Nanobody mutations against a PDK1-type PH domain from Chloropicon primus

The surface this nanobody covers takes in a short helix near the target's N-terminus, an adjacent stretch of beta sheet, and a later helix with the loop leading into it. The target is a PDK1-type PH domain-containing protein from Chloropicon primus. All structures here are computed, and each effect reflects how a model rates the interface, with nothing measured.

Target sequence: MAHSAGSEYLKGVLEDGEAVVRFGEVTKRKAGIATGAFTCQKRLLVLTSKPRLLYFCVDSKVFKGELDEVVTCYKKTETKFVVKTTKKERIFETGEDTGDQSADAWCTQIRFDFAGTEHYGSRY

Starting nanobody: EVQLLESGGGLVQPGGSLRLSCAASGRTISTYIMAWFRQAPGKERELVSEINRDGRTYYADSVKGRFTISRDNSKNTLYLQMNSLKPEDTAVYYCNAVEYVDLERNAYWGQGTLVTVSS

Structure prediction before any mutation:
């Protein structure tokens, strides 16, 4: 098997047998005086096969956290999508990418992969 | 590395049908997220349809119900069946393959095949 350039950043983050399905750069939209909104606006958003939504700092690729208990995902605009969890909403902005990194592509994949998980589709 | 070659484009009248093919070589297509994109003159390239590694499919609203994406792993070929074609479907259609290996994204494109819908 060929050596992956990104495998070192995933050590201790992915579970046994968990694989990356999709990832890309998104910008977390500033939501007033939200904690963390000023420290890192860009993220690598990572969708895994479990499924999980993980985010990393773009430049350092340091793991930052997980969007837990996903309830729904919807497209807000052509370049923005929202992931709603049981605790909060996160607004992500994609670039002007119209392909697999577009807001529509992200939102569609998240809806599909999280359908049937414990919290998905509960009252939001 | 995978190489992609589209075929099947051409001139067709409105209401007609075409089937596009994307022959892959070098690697099997079962390991990729496969997609069709199109680009009309003066427009941005847009996603038409996608088929994931597990066979799940996605369609742009403008083509839902008229286009069908499929793949044949034994022939290492991706297809797009286009029915009820409209002048708005006129574009160069591109085959696309994407793989994610950890935090690496590799994308491969074909050269494109022209579809013209005109009377």
């Amino acid at each position: 098997m060929a050596h992956s350039a990104g495998s070192e950043y995933l050590k201790g983050v992915l579970e046994d047998g968990e694989a990356v399905v999709r990832f890309g750069e998104v910008t977390k939209r500033k939501a007033g005086i939200a904690t963390g909104a000023f420290t890192c606006q860009k993220r690598l958003l990572v969708l895994t096969s479990k499924p999980r939504l993980l985010y990393f700092c773009v430049d350092s690729k340091v793991f930052k956290g997980e969007l837990d208990e996903v309830v729904t995902c919807y497209k807000k605009t052509e370049t923005k999508f929202v992931v709603k969890t049981t605790k909060k909403e996160r607004i992500f902005e994609t670039g002007e990418d119209t392909g697999d990194q577009s807001a529509d592509a992200w939102c569609t994949q998240i809806r599909f992969d999280f359908a049937g998980t414990e919290h998905y589709g509960s009252r939001y | 590395e995978v190489q992609l070659l589209e075929s099947g484009g051409g001139l067709v009248q409105p209401g007609g049908s075409l089937r596009l093919s994307c022959a892959a070589s070098g690697r099997t297509i079962s390991t990729y997220i496969m997609a069709w994109f199109r680009q009309a003159p003066g427009k941005e390239r847009e996603l038409v349809s996608e088929i994931n590694r597990d066979g799940r499919t996605y369609y742009a609203d403008s083509v839902k119900g008229r286009f069908t994406i499929s793949r044949d792993n034994s022939k290492n070929t991706l297809y797009l069946q286009m029915n009820s074609l409209k002048p708005e479907d006129t574009a160069v259609y591109y085959c696309n393959a994407v793989e994610y290996v950890d935090l690496e994204r590799n994308a491969y494109w074909g050269q494109g095949t022209l579809v013209t819908v005109s009377s």

Numbering is sequential along each chain, with no antibody scheme. Mutations are always on the binder, and each candidate is compared with the template, meaning the best design so far.

The predicted binding call for Y100F/E104S is a loss. In CDR3, Y100 lies against target V21, R22 and F23 and hydrogen bonds to target D100 and Q101, while E104 only grazes the target. Phenylalanine drops the hydroxyl and serine drops a charge, but the model cannot place this candidate reliably, so the cause stays open.

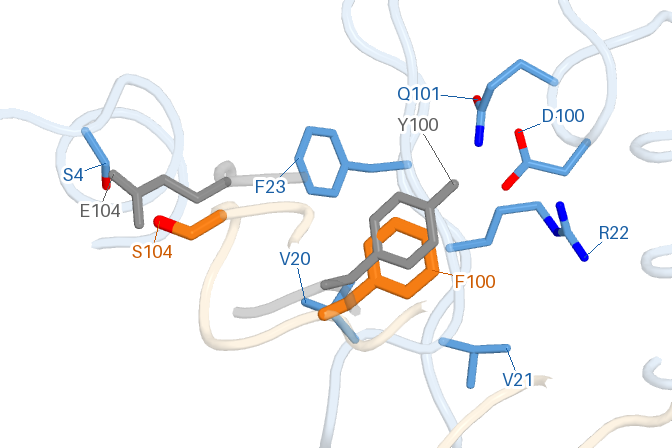
Y100F/E104S near target S4, F23 and D100, with old side chains gray, new ones orange and target residues blue. Only one of the repeated predictions is pictured each time, with dashes for its possible hydrogen bonds; the text counts only contacts that most of the models share.

The Y100F/R105I variant's affinity is estimated to be far lower than the template's. R105, also in CDR3, rests against target F23 and forms a salt bridge with target D100. Isoleucine cannot pair with an acid, which may explain the steeper drop, though no dependable complex is available to check.

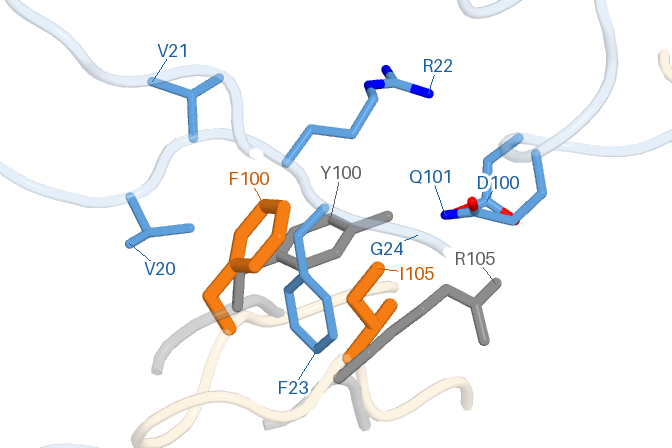
Y100F/R105I overlaid on the template's pose, near target F23 and D100.

With V101S/L103I modelled, the binder badly underperforms the template. V101 hydrogen bonds to target S4 through its backbone, which serine could also do. L103 nestles among target G6, L10, F23 and V46, and isoleucine, branching closer to the backbone, may fit that hydrophobic pocket poorly. The pose is uncertain, and neither mutation is isolated.

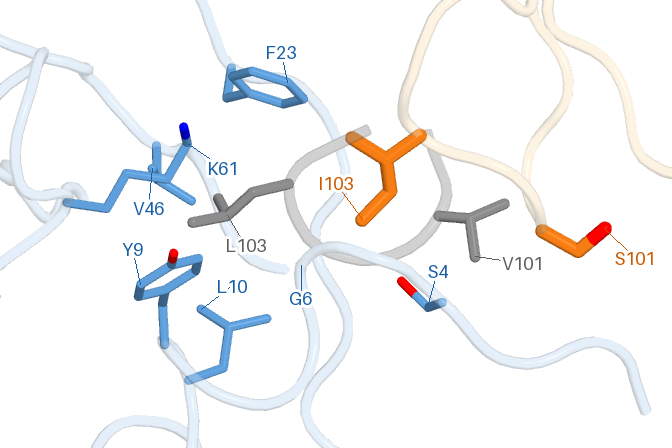
V101S/L103I overlaid on the template's pose, near target S4, L10, F23 and V46.

With Y58L/R105S, the binder is predicted to bind much less tightly, and it has no convincing placement. Y58, in CDR2, has no consistent target contact to lose. Serine at 105 gives up the charge and reach that suit target D100 and F23, so I suspect the arginine again.

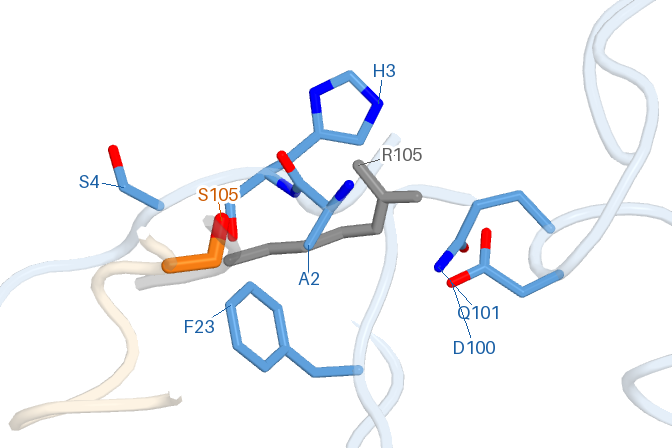
R105S near target F23, D100 and Q101.

In the R56W/Y58L variant, computed recognition of the target is greatly improved. R56, in CDR2, touches target F112 and forms a salt bridge with target D113. Tryptophan gives up that bridge but spreads across A105, T108, Q109 and F112 on the later helix, hydrogen bonding to Q109. L58 reaches target D104 and A105 on the same helix.

Elsewhere, binder I33 and L103 pick up target D100 and Y9 respectively, while binder D102 loses target S7. Broader coverage of the helix probably outweighs the lost charge pair, though the credit belongs to both mutations together. This candidate becomes the template.

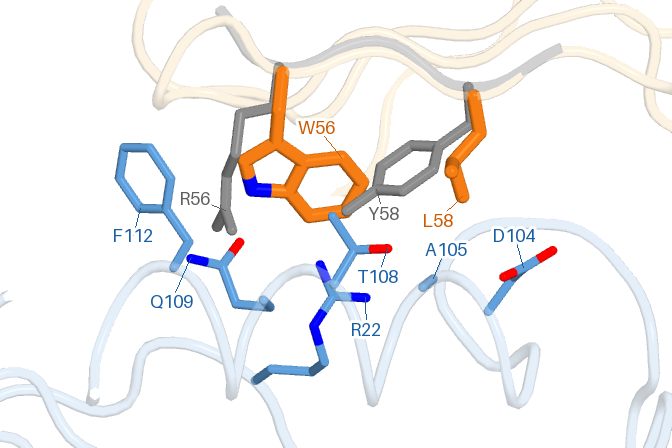
R56W/Y58L with the old binder overlaid on the new pose, near target D104, A105, T108, Q109 and F112.

When I33D/L58F is introduced, the modelled complex is much weaker and its geometry unresolved. I33, in CDR1, sits against target D100, so aspartate there would bring like charges together. Phenylalanine may also be too bulky for the spot beside target D104 and A105, recalling the tyrosine that made no lasting contact there.

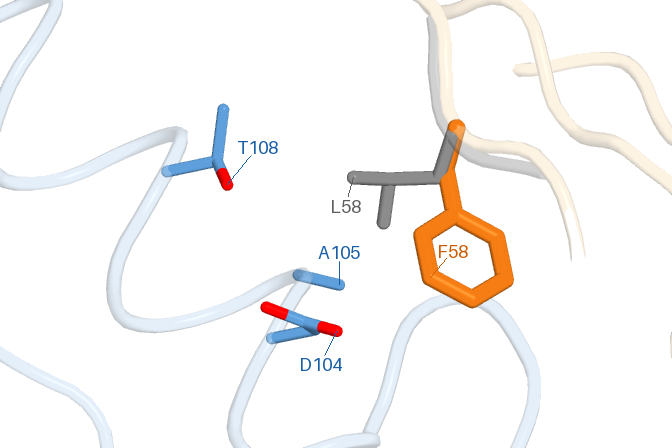
L58F overlaid on the template's pose, near target D104, A105 and T108.

The predicted call for W56R/L103G is a heavy loss, with no reliable pose. Restoring arginine removes the broad ring from the target helix, and glycine leaves nothing to fill the pocket, here lined by target G6, Y9, L10, F23, L44 and V46. Weakening both hydrophobic patches at once is a plausible cause.

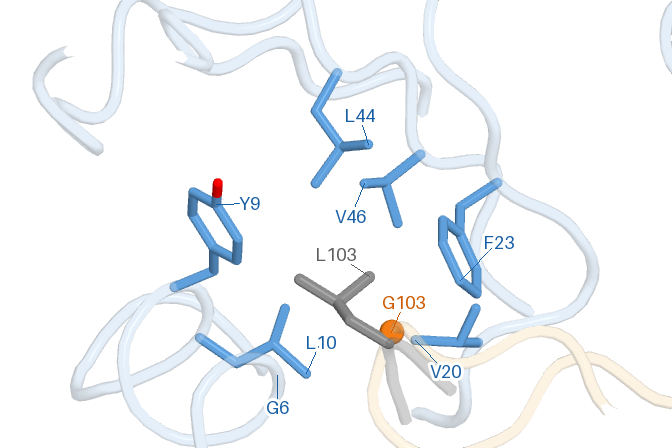
L103G overlaid on the template's pose, near target Y9, L10, F23 and V46.

The N52S/Y100F variant's affinity is estimated to be higher than the template's. By now N52, in CDR2, only brushes target R22 and Q109, and serine keeps just a light touch on Q109. F100 stays against target V21, R22 and F23 without the hydrogen bonds to target D100 and Q101, so the hydroxyl looks dispensable in this setting.

Binder D102 regains target S7, and binder E104 adds a hydrogen bond to the backbone of target A5. Meanwhile, binder I33 and E50 lose their contacts with target D100, and L103 loses target L44. These trades do not clearly explain the gain. Both mutations carry forward into the new template.

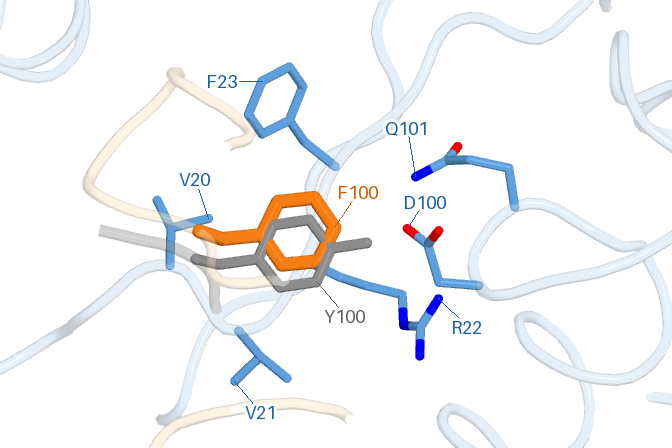
Y100F near target V21, R22, F23, D100 and Q101.

Modelled with D102G/L103K, the binder falls far short of the template and finds no settled position. D102 lies along G6, S7 and L10 of the target's N-terminal helix. Glycine removes that side chain and may loosen CDR3, while lysine would bring a charge into the hydrophobic pocket next door.

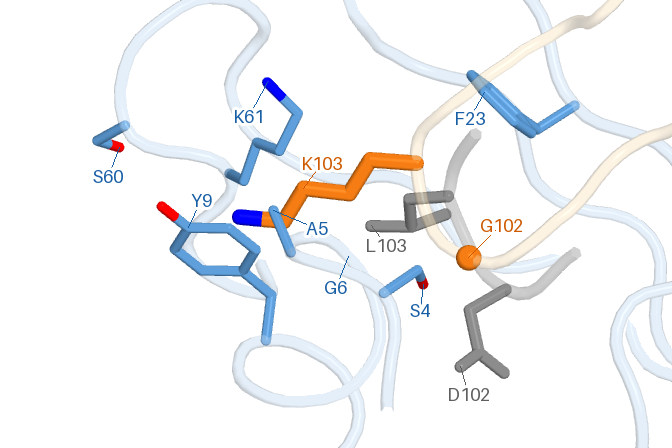
D102G/L103K overlaid on the template's pose, near target G6, Y9 and F23.

With D54G/V101R, the binder is expected to bind much less tightly. D54, in CDR2, hydrogen bonds to target Q109 and touches target F112, despite sitting near the like charge of target D113. Glycine would ease that repulsion but sacrifice the side chain's contacts. V101 now only skims target S4, and arginine may crowd it. Without a trustworthy pose, either could be responsible.

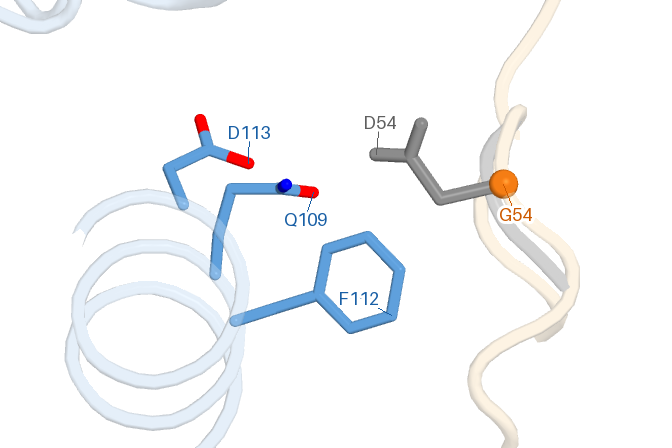
D54G overlaid on the template's pose, near target Q109, F112 and D113.

In the W56N/F100L variant, predicted recognition is much poorer. Asparagine keeps only target F112 from tryptophan's stretch of helix, and leucine holds target R22 and F23 but loses V21. Binder F37 gains contact with target G99 and binder E50 forms a salt bridge with target R22, while the bond from binder E104 to target A5 disappears. The added contacts apparently cannot make up for two missing aromatic rings.

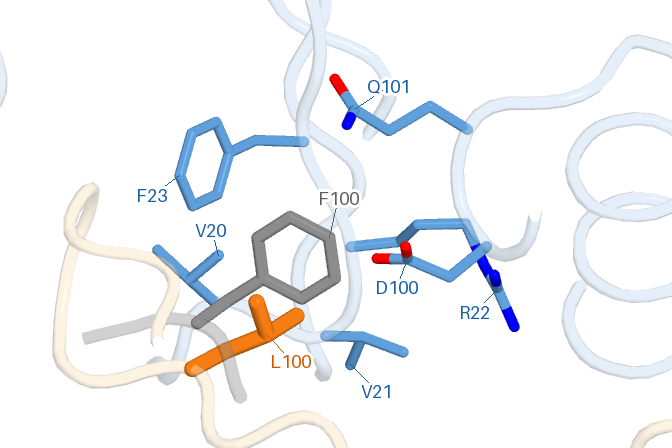
F100L near target V21, R22 and F23.

When F100L/V101H is introduced, the computed complex is far weaker, with no clear docking. This second setback involving leucine fits the idea that target V21, R22 and F23 favor a flat ring, although histidine beside target S4 could also contribute.

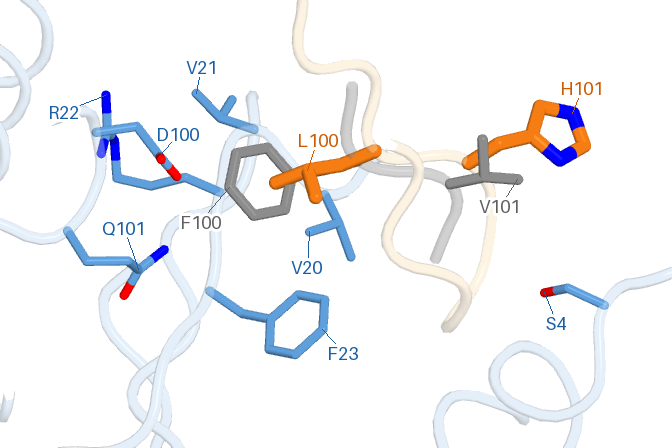
F100L/V101H overlaid on the template's pose, near target S4, V21, R22 and F23.

The modelled call for W56D/L103Y is a large loss. Aspartate puts a small, charged group where tryptophan covers target A105 through F112, and tyrosine may overfill leucine's pocket by target L10, F23 and V46. Both are inferences, since the placement is unreliable.

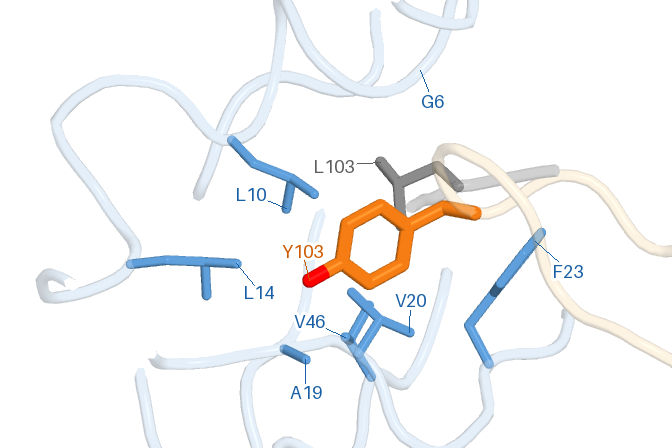
L103Y overlaid on the template's pose, near target L10, F23 and V46.

The W56Q/L103K variant's affinity is estimated to be far below the template's. The binder shifts to a different pose, where Q56 has no stable contact. K103 is out of the pocket, forming a salt bridge with target D68 and touching target E69, close to the like charge of target K87. I read that bridge as a by-product of losing the original site.

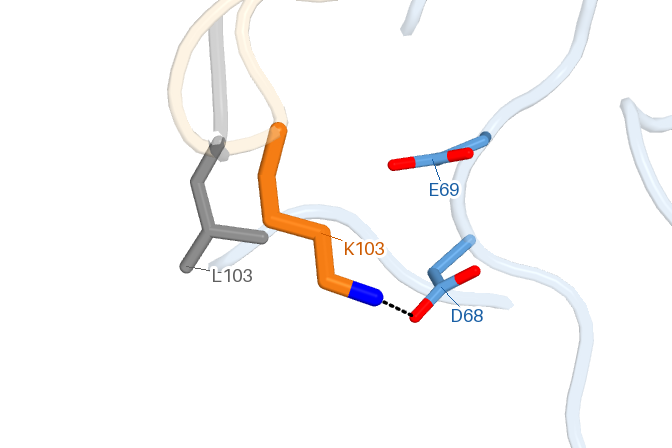
L103K with the old binder overlaid on the new pose, near target D68 and E69.

With L58Q/L103R modelled, the binder does far worse than the template and cannot be placed with confidence. Glutamine makes the contact with target D104 and A105 more polar, and arginine, like lysine, seems ill suited to the nonpolar pocket at target L10, F23 and V46.

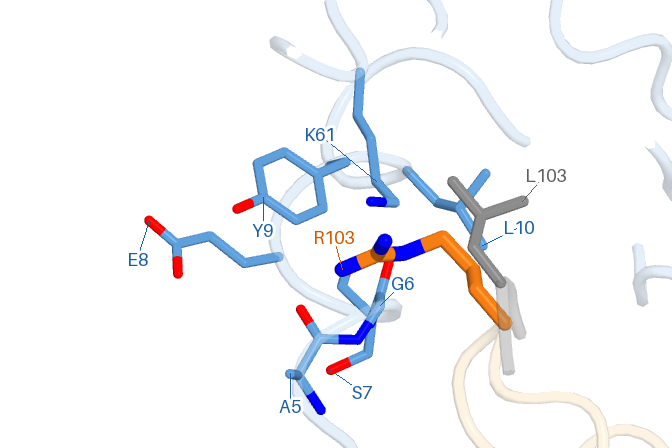
L58Q/L103R overlaid on the template's pose, near target G6, Y9 and L10.

The best design overall carries N52S/R56W/Y58L/Y100F. It is predicted to bind far better than the start, with a confidently modelled interface.

Final nanobody: EVQLLESGGGLVQPGGSLRLSCAASGRTISTYIMAWFRQAPGKERELVSEISRDGWTLYADSVKGRFTISRDNSKNTLYLQMNSLKPEDTAVYYCNAVEFVDLERNAYWGQGTLVTVSS

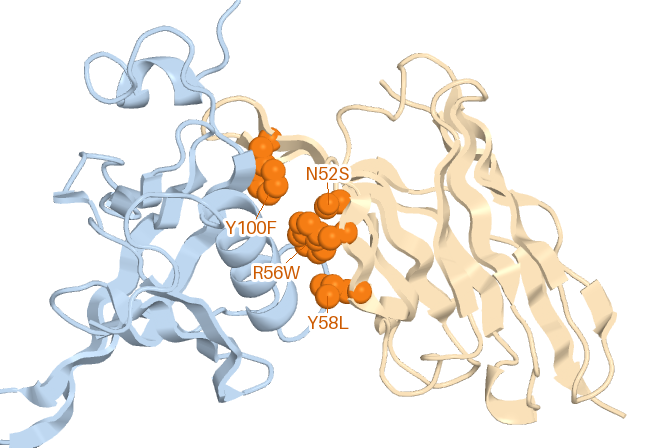
The final complex, with the target pale blue, the binder pale orange and side chains that differ from the start as orange spheres.

The predictions favor a binder that covers both the later helix and the hydrophobic patch around target F23. On the helix, that means tryptophan at binder 56, leucine at 58, and D54 hydrogen bonding to target Q109. In CDR3, it means an aromatic ring at 100 against target V21 to F23, leucine at 103 in the pocket, and arginine at 105 paired with target D100. Binder D102 and E104 hold the target's N-terminal segment, while binder L47 and V98 touch the loop from target T98 to D100.

The predictions argue against small polar residues at 56, leucine at 100, an acid facing target D100, and losing the arginine at 105. Every replacement tried for L103, even isoleucine, comes with a large predicted loss. Since all the mutations come in pairs, each single-position preference remains an inference.